Q: How does a small helical binder grip a surface where exposed aromatic rings lie beside both acidic and basic side chains? It has to cover the rings without leaving nearby charges poorly paired. The target is a Rieske domain-containing protein from Caenogastropoda.

The target sequence is: MSDTDESLSWFEVGTVEELKGQQCRRLYTPSKQYLALFCVKGSEFYATSAQCPHASGPLDQGDIEDMGNDTYLLTCPSHFYRFDLKTGVSTTGLKLKTYPTEVRDGKVFVKAPELVSIKSIKPLT

The starting binder, our first template, is: SRRRLYLRLKRIFRIGREERARYRRIYKRMKPGSKEAKAFRAFLFAFTDFLVGVNMVIEALEAQ

Predicted structure:
Amino acid sequence: MSDTDESLSWFEVGTVEELKGQQCRRLYTPSKQYLALFCVKGSEFYATSAQCPHASGPLDQGDIEDMGNDTYLLTCPSHFYRFDLKTGVSTTGLKLKTYPTEVRDGKVFVKAPELVSIKSIKPLT
Amino acid sequence: SRRRLYLRLKRIFRIGREERARYRRIYKRMKPGSKEAKAFRAFLFAFTDFLVGVNMVIEALEAQ
């Protein structure tokens, strides 16, 4: 068994055309352990935990800086810790959890431990 | 004193967060790839590192 793949499933989150219009988005989950979806160059998608590993700052509201050489840094808006968007690595030793993404037939998929959606999920009463 | 340092760093971080937001807005209006945008990007990057450092000291003081 692989270390991570058996706990994760592929979910379609939308079309490239729909999703490329917004650089950072929340991916909602039933558990409310949200993910974040990012679009760079209008066609490349990356997914991470929405909670900064430092103090749970909202990474779906973060900034992405293009550093050149296909390197992108995600900056948390709370305390400005920065993470490589592809690997989750930072210079501080903190590691951001990342999730595989795939584009097929103009649709974006994220491999996640539970259902993910760009639309909020209302709690059941 | 340690309390004076803590309060001073908290003020620096609070003000710095506001300034960083202003600098980000200025940067977003610059022409991508221009000399001024490249220089300001380097400044903004360093300013952000400064704030990370300030907060690290704040948190170390709070842990005691």
């Amino acid at each position: 068994m692989s270390d991570t793949d058996e706990s994760l499933s592929w979910f379609e989150v939308g079309t490239v055309e729909e999703l490329k219009g917004q650089q950072c988005r929340r991916l909602y989950t039933p558990s409310k352990q949200y993910l974040a979806l990012f679009c760079v160059k209008g066609s490349e998608f990356y997914a991470t935990s929405a909670q900064c590993p430092h103090a749970s700052g909202p990474l779906d509201q973060g900034d992405i800086e293009d550093m050149g050489n296909d390197t992108y840094l995600l900056t948390c808006p709370s305390h400005f810790y920065r993470f490589d968007l592809k690997t989750g690595v930072s210079t501080t030793g903190l590691k951001l959890k990342t999730y595989p993404t795939e584009v097929r037939d103009g649709k974006v998929f994220v491999k996640a431990p539970e259902l993910v959606s760009i639309k909020s999920i209302k709690p059941l009463t | 004193s340690r309390r004076r340092l803590y309060l001073r760093l908290k003020r620096i971080f609070r003000i710095g967060r506001e300034e960083r937001a202003r600098y980000r807005r200025i940067y977003k209006r610059m022409k991508p790839g221009s000399k001024e945008a490249k220089a300001f990007r380097a400044f903004l990057f360093a300013f952000t590192d400064f704030l990370v450092g300030v907060n690290m000291v704040i948190e170390a003081l709070e842990a005691q």

A: Two binder helices meet the site. Helix 1 faces the target's D63 and its P77 to F80 stretch, while helix 2 runs past the target's E65, M67, F80, Y81, R82 and H54. All structures and outcomes here are computed from models of the interface, and none is measured.

Q: What does R20L/V52L do to the binder?

A: Predicted binding is essentially unchanged, so the template stays. On helix 1, L20 still touches the target's F80 but gives up arginine's salt bridge to D63. On helix 2, L52 rests against the target's F80 and Y81, as valine does. The binder's R24 gains a salt bridge to E65, which may offset the loss, though the paired edits could also mask each other.

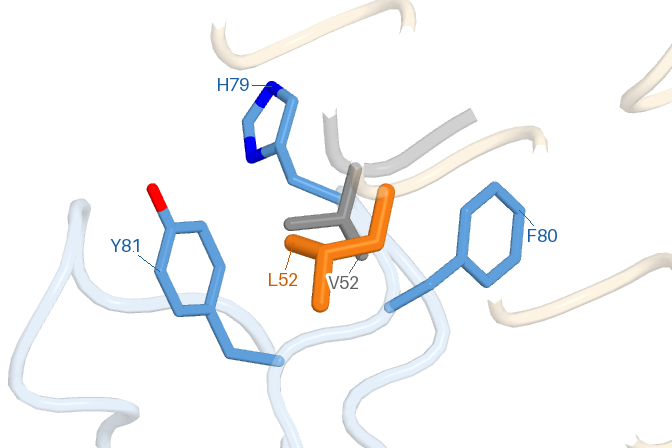
V52L beside the target's H79, F80 and Y81, with the old side chain gray, the new one orange and target residues blue. Dashes in these pictures mark polar contacts in a single prediction; the text goes by what most predictions agree on, which may be fewer bonds.

Q: What about R41Q, on helix 2?

A: Predicted binding is stronger, and this design becomes the template. R41 lies against the target's E65 and M67, forms a salt bridge with E65 and hydrogen-bonds to the D66 backbone. Glutamine keeps only the backbone bond, so the contacts do not explain the gain.

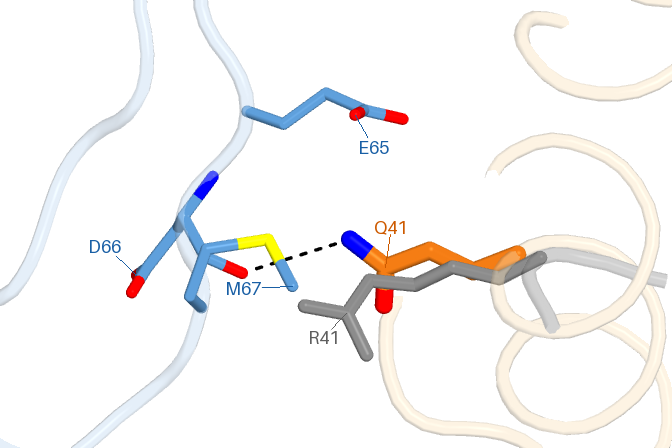
R41Q with the target's E65, D66 and M67.

Q: And T48E, further along that helix?

A: The modelled interface improves, and E48 joins the template. Threonine sits against the target's F80 and R82. Glutamate keeps the F80 contact and forms a salt bridge with R82, which already pairs with the binder's D49. A longer, acidic side chain plausibly suits a spot between a ring and a positive charge, even though some backbone hydrogen bonds elsewhere are lost.

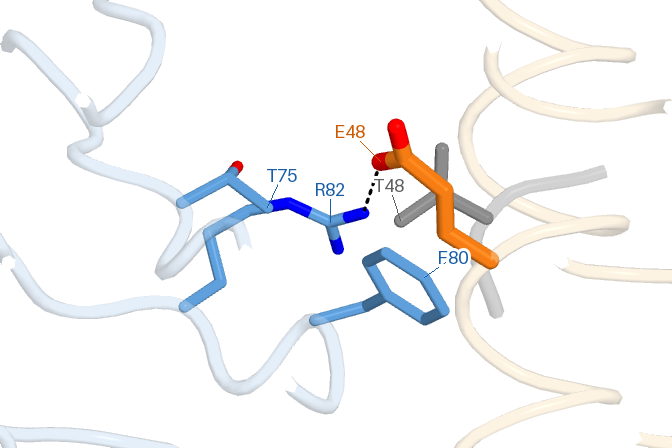
T48E among the target's T75, F80 and R82.

Q: How does V52N fare?

A: It is predicted to be severely damaging, and the template keeps valine. V52 nestles against the target's F80 and Y81, whereas the asparagine design yields no reliable bound arrangement, so its contacts are unknown. Since leucine is accommodated here in the R20L/V52L design, the likely problem is a polar amide on a hydrophobic patch.

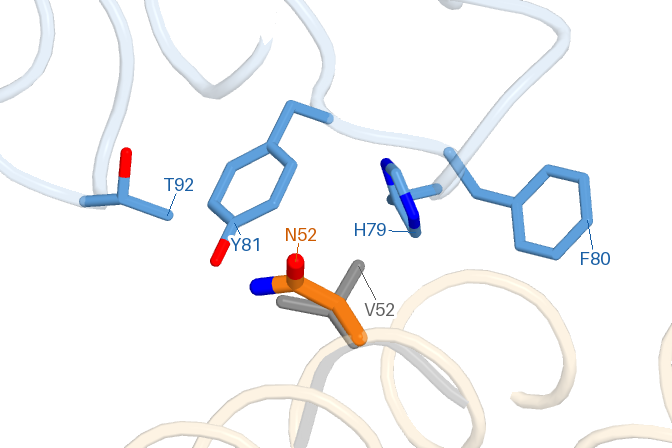
V52N, laid onto the earlier design's pose, near the target's H79, F80, Y81 and T92.

Q: What happens with R20Y/F45I?

A: Predicted binding is weaker, and neither edit is kept. Y20 touches the target's F80 without bridging to D63. On helix 2, F45 spans the target's E65, M67, L73 and R82, while the smaller isoleucine reaches only M67 and R82, adding a backbone hydrogen bond to the latter. Reduced coverage may matter, but the cost cannot be assigned to either edit alone.

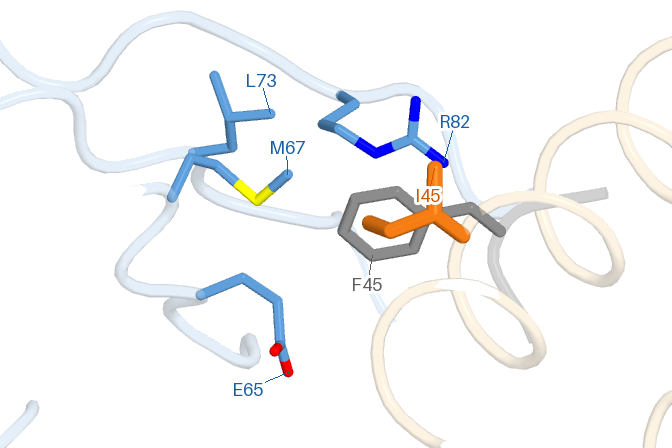
F45I with the target's E65, M67, L73 and R82.

Q: What is the effect of A21F, on helix 1?

A: The predicted effect is positive, and the template takes on F21. Alanine makes no consistent contact, but phenylalanine reaches the target's P77 and F80. Proline and aromatic rings are good partners for a phenyl group, so the gain probably comes from burying more nonpolar surface. The binder's R17 also regains a hydrogen bond to the P77 backbone.

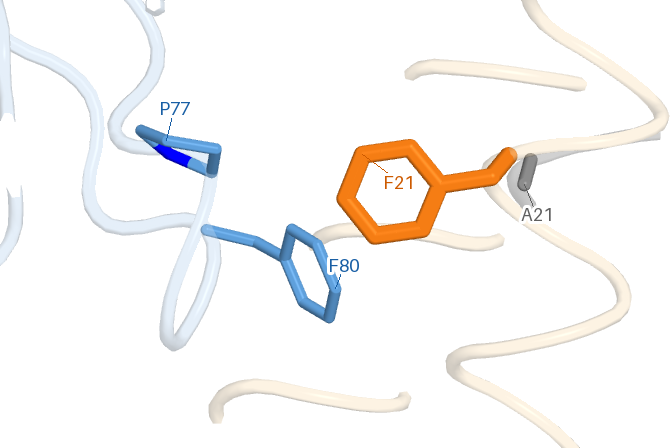
A21F next to the target's P77 and F80.

Q: And R17A, a turn away?

A: It is predicted to be tolerated, with no clear gain, so R17 stays. Arginine hydrogen-bonds to the backbone of the target's P77 and S78 and leans on F80. Alanine retains just the F80 contact. Those bonds seem to add little overall, perhaps because water serves the backbone equally well.

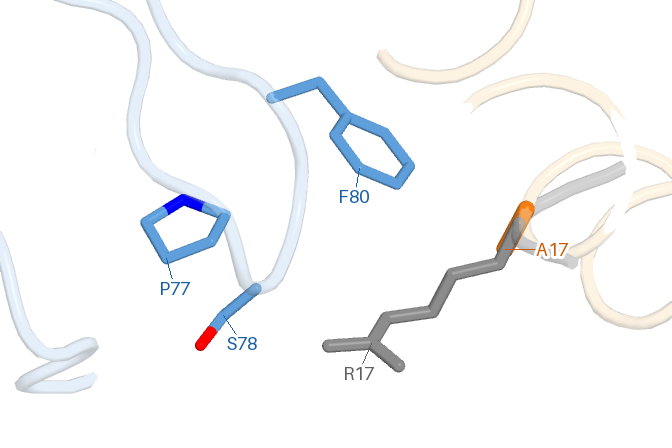
R17A with the target's P77, S78 and F80.

Q: What does F45W do?

A: The modelled interface deteriorates, and the template retains F45. Tryptophan still meets the target's M67, L73 and R82 and adds a backbone hydrogen bond to R82, but loses E65. Elsewhere, the binder's N55 gains contact with H79, while E48 slips off F80 and E59 no longer rests against H54. The bulkier ring may shift how helix 2 sits.

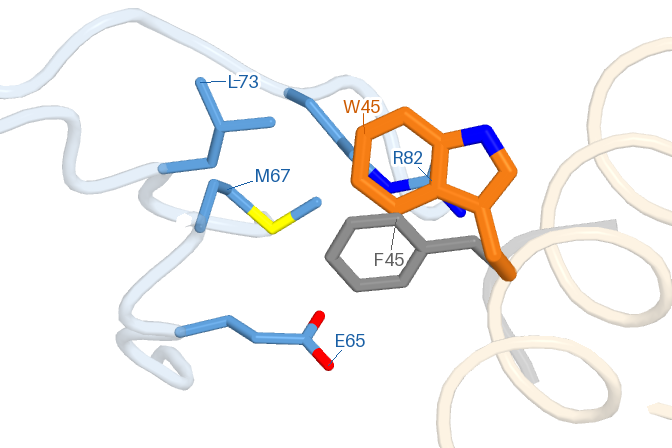
F45W among the target's E65, M67, L73 and R82.

Q: How about R17K?

A: Predicted binding stays about level, and so the template stands. Lysine keeps the hydrogen bond to the target's S78 backbone and touches S78 and F80, but drops the bond to P77. With arginine, lysine and alanine all comparable, this position appears undemanding.

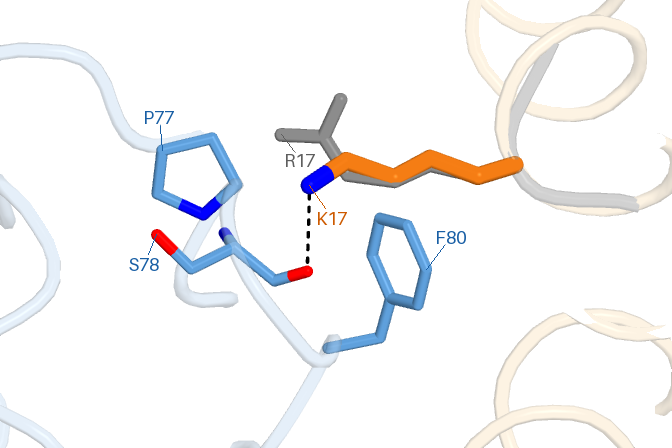
R17K beside the target's P77, S78 and F80.

Q: And Q41M?

A: The predicted effect is neutral, and Q41 remains. In this template glutamine simply lies against the target's E65. Methionine extends that contact to M67, but the extra nonpolar contact brings no evident benefit.

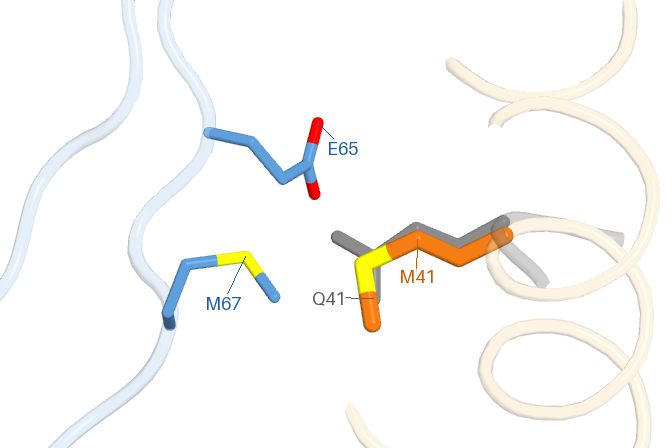
Q41M with the target's E65 and M67.

Q: What comes of R17A/Q41R?

A: Predicted binding is improved, and both edits enter the template. A17 again keeps only its contact with the target's F80. R41 recovers the salt bridge to E65, the hydrogen bond to the D66 backbone and the contact with M67. The binder's M56 also meets Y81, while R24 loses its bridge to E65.

R17A alone is neutral, which points toward R41 or the combination, but Q41R is not tested alone on this template. Since the opposite edit is favored earlier, the value of R41 seems to depend on the rest of the binder, which now includes F21 and E48.

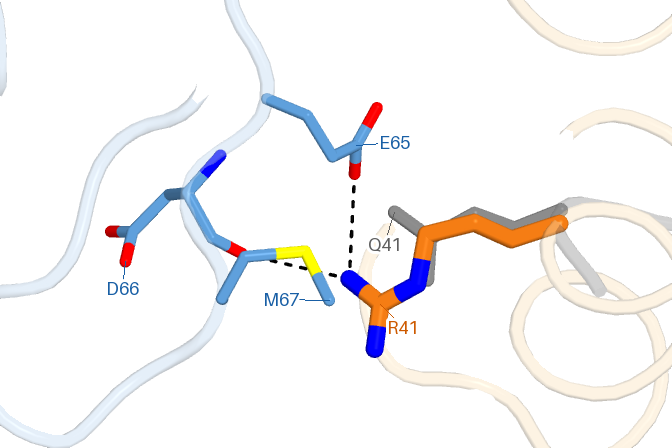
Q41R with the target's E65, D66 and M67.

Q: What does M56S do, on helix 2?

A: The modelled interface is about as good as before, and the template keeps M56. Methionine lies across the target's Y81 and T92, whereas serine only grazes Y81. This contact is probably peripheral, since shrinking it has so little effect.

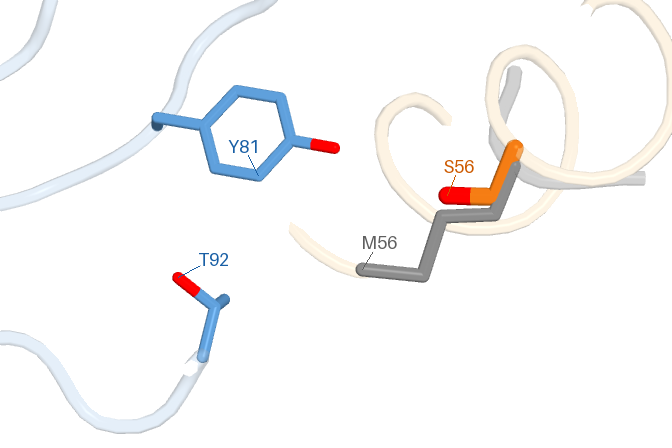
M56S near the target's Y81 and T92.

Q: And E59D?

A: This edit is predicted to be tolerated, though it is not adopted. The shorter acid still hydrogen-bonds to the target's H54, and the binder's N55 gains a bond to the same histidine. Either carboxylate appears able to serve here.

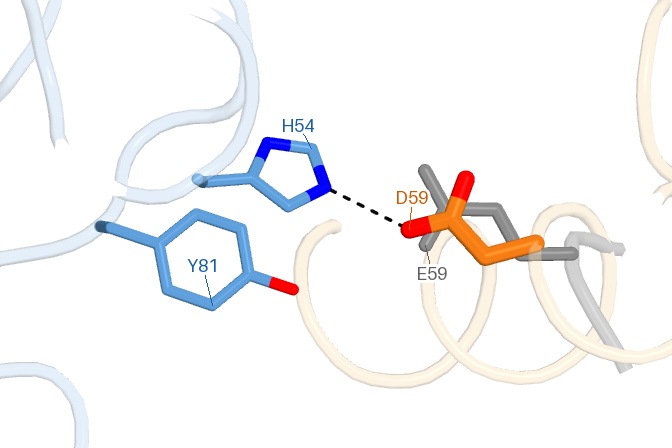
E59D with the target's H54 and Y81.

Q: What about F13L/E59P?

A: Predicted binding is much weaker, and the template is left alone. On helix 1, F13 covers the target's H79 and F80, but leucine holds no stable contact. P59 loses the hydrogen bond to the target's H54, and proline, lacking a backbone NH, may also distort helix 2. Either edit, or both, could be responsible.

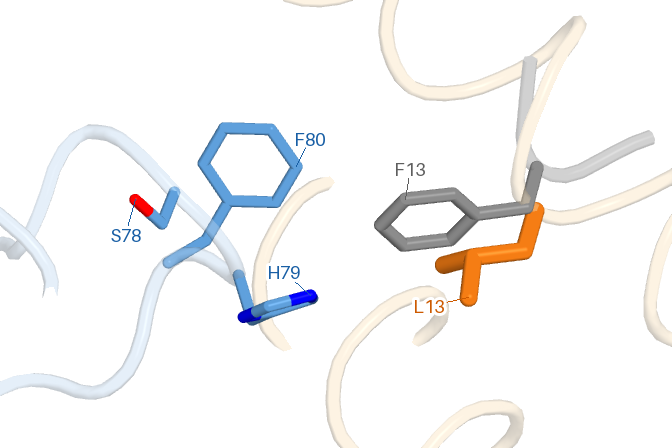
F13L near the target's S78, H79 and F80.

Q: How does R20K fare?

A: The predicted effect is strongly negative, so R20 stays. Lysine, like arginine, bridges to the target's D63 and touches F80. Elsewhere the binder's M56 leaves Y81 and R24 gains a bridge to E65. These contacts do not account for so large a drop. Nor can arginine be called indispensable, because R20L/V52L is neutral on the starting template.

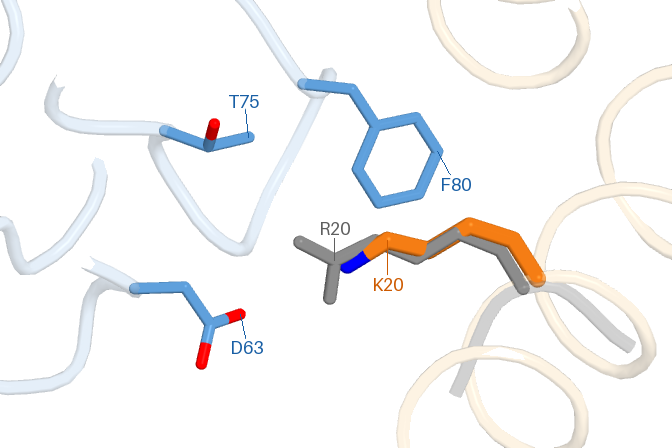
R20K among the target's D63, T75 and F80.

Q: And R24K, on the same helix?

A: Predicted binding hardly changes, and the template keeps R24. Arginine forms a salt bridge with the target's D63 but sits close to its like-charged R82. Lysine still touches D63, bridges to E65 instead and avoids R82, while the binder's K28 loses its bridge to D63. The gains and losses may roughly cancel.

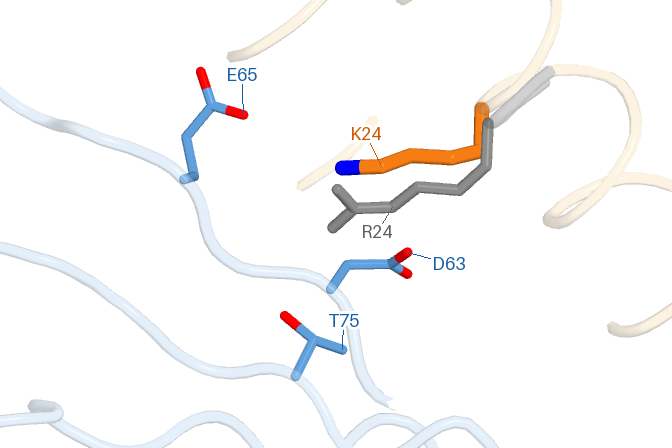
R24K with the target's D63, E65 and T75.

Q: Which design is best overall?

A: It is the one carrying R17A/A21F/T48E, with position 41 back at its original arginine. Its predicted binding is far stronger than the starting binder's, and its interface is modelled with confidence.

Its sequence is: SRRRLYLRLKRIFRIGAEERFRYRRIYKRMKPGSKEAKAFRAFLFAFEDFLVGVNMVIEALEAQ

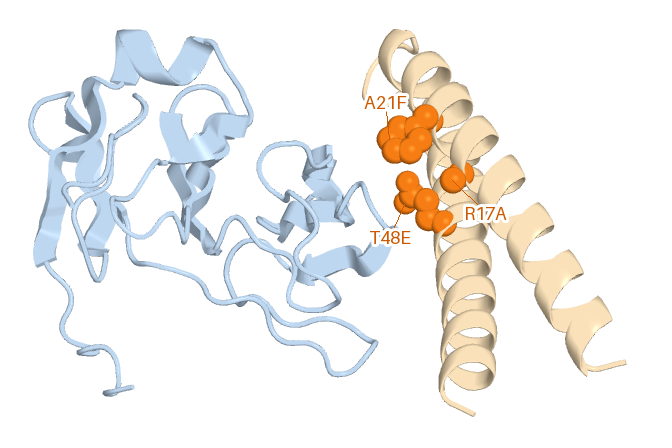
The whole final complex, with the target pale blue, the binder pale orange and side chains that differ from the start as orange spheres.

Q: So what does this target want from a binder?

A: The predictions favor nonpolar cover around the target's F80, supplied by the binder's F13, F21, L51 and V52. The clearest evidence is for an aromatic ring at 21, reaching the target's P77, and a hydrophobic side chain at 52, against F80 and Y81. Phenylalanine is the preferred residue at 45, over the target's M67 and L73.

Around that core, they favor complementary charges: glutamate at binder position 48 joins D49 at the target's R82, while R20 and a basic residue at 24 face the acidic D63 and E65. Arginine at 41 suits the final design, but its benefit depends on context. Binder positions 17 and 56 accept small side chains, and 59 takes either acid.

The predictions argue against asparagine at 52, tryptophan at 45 and lysine at 20, however conservative that last edit looks. They also disfavor R20Y/F45I and F13L/E59P, though only as pairs.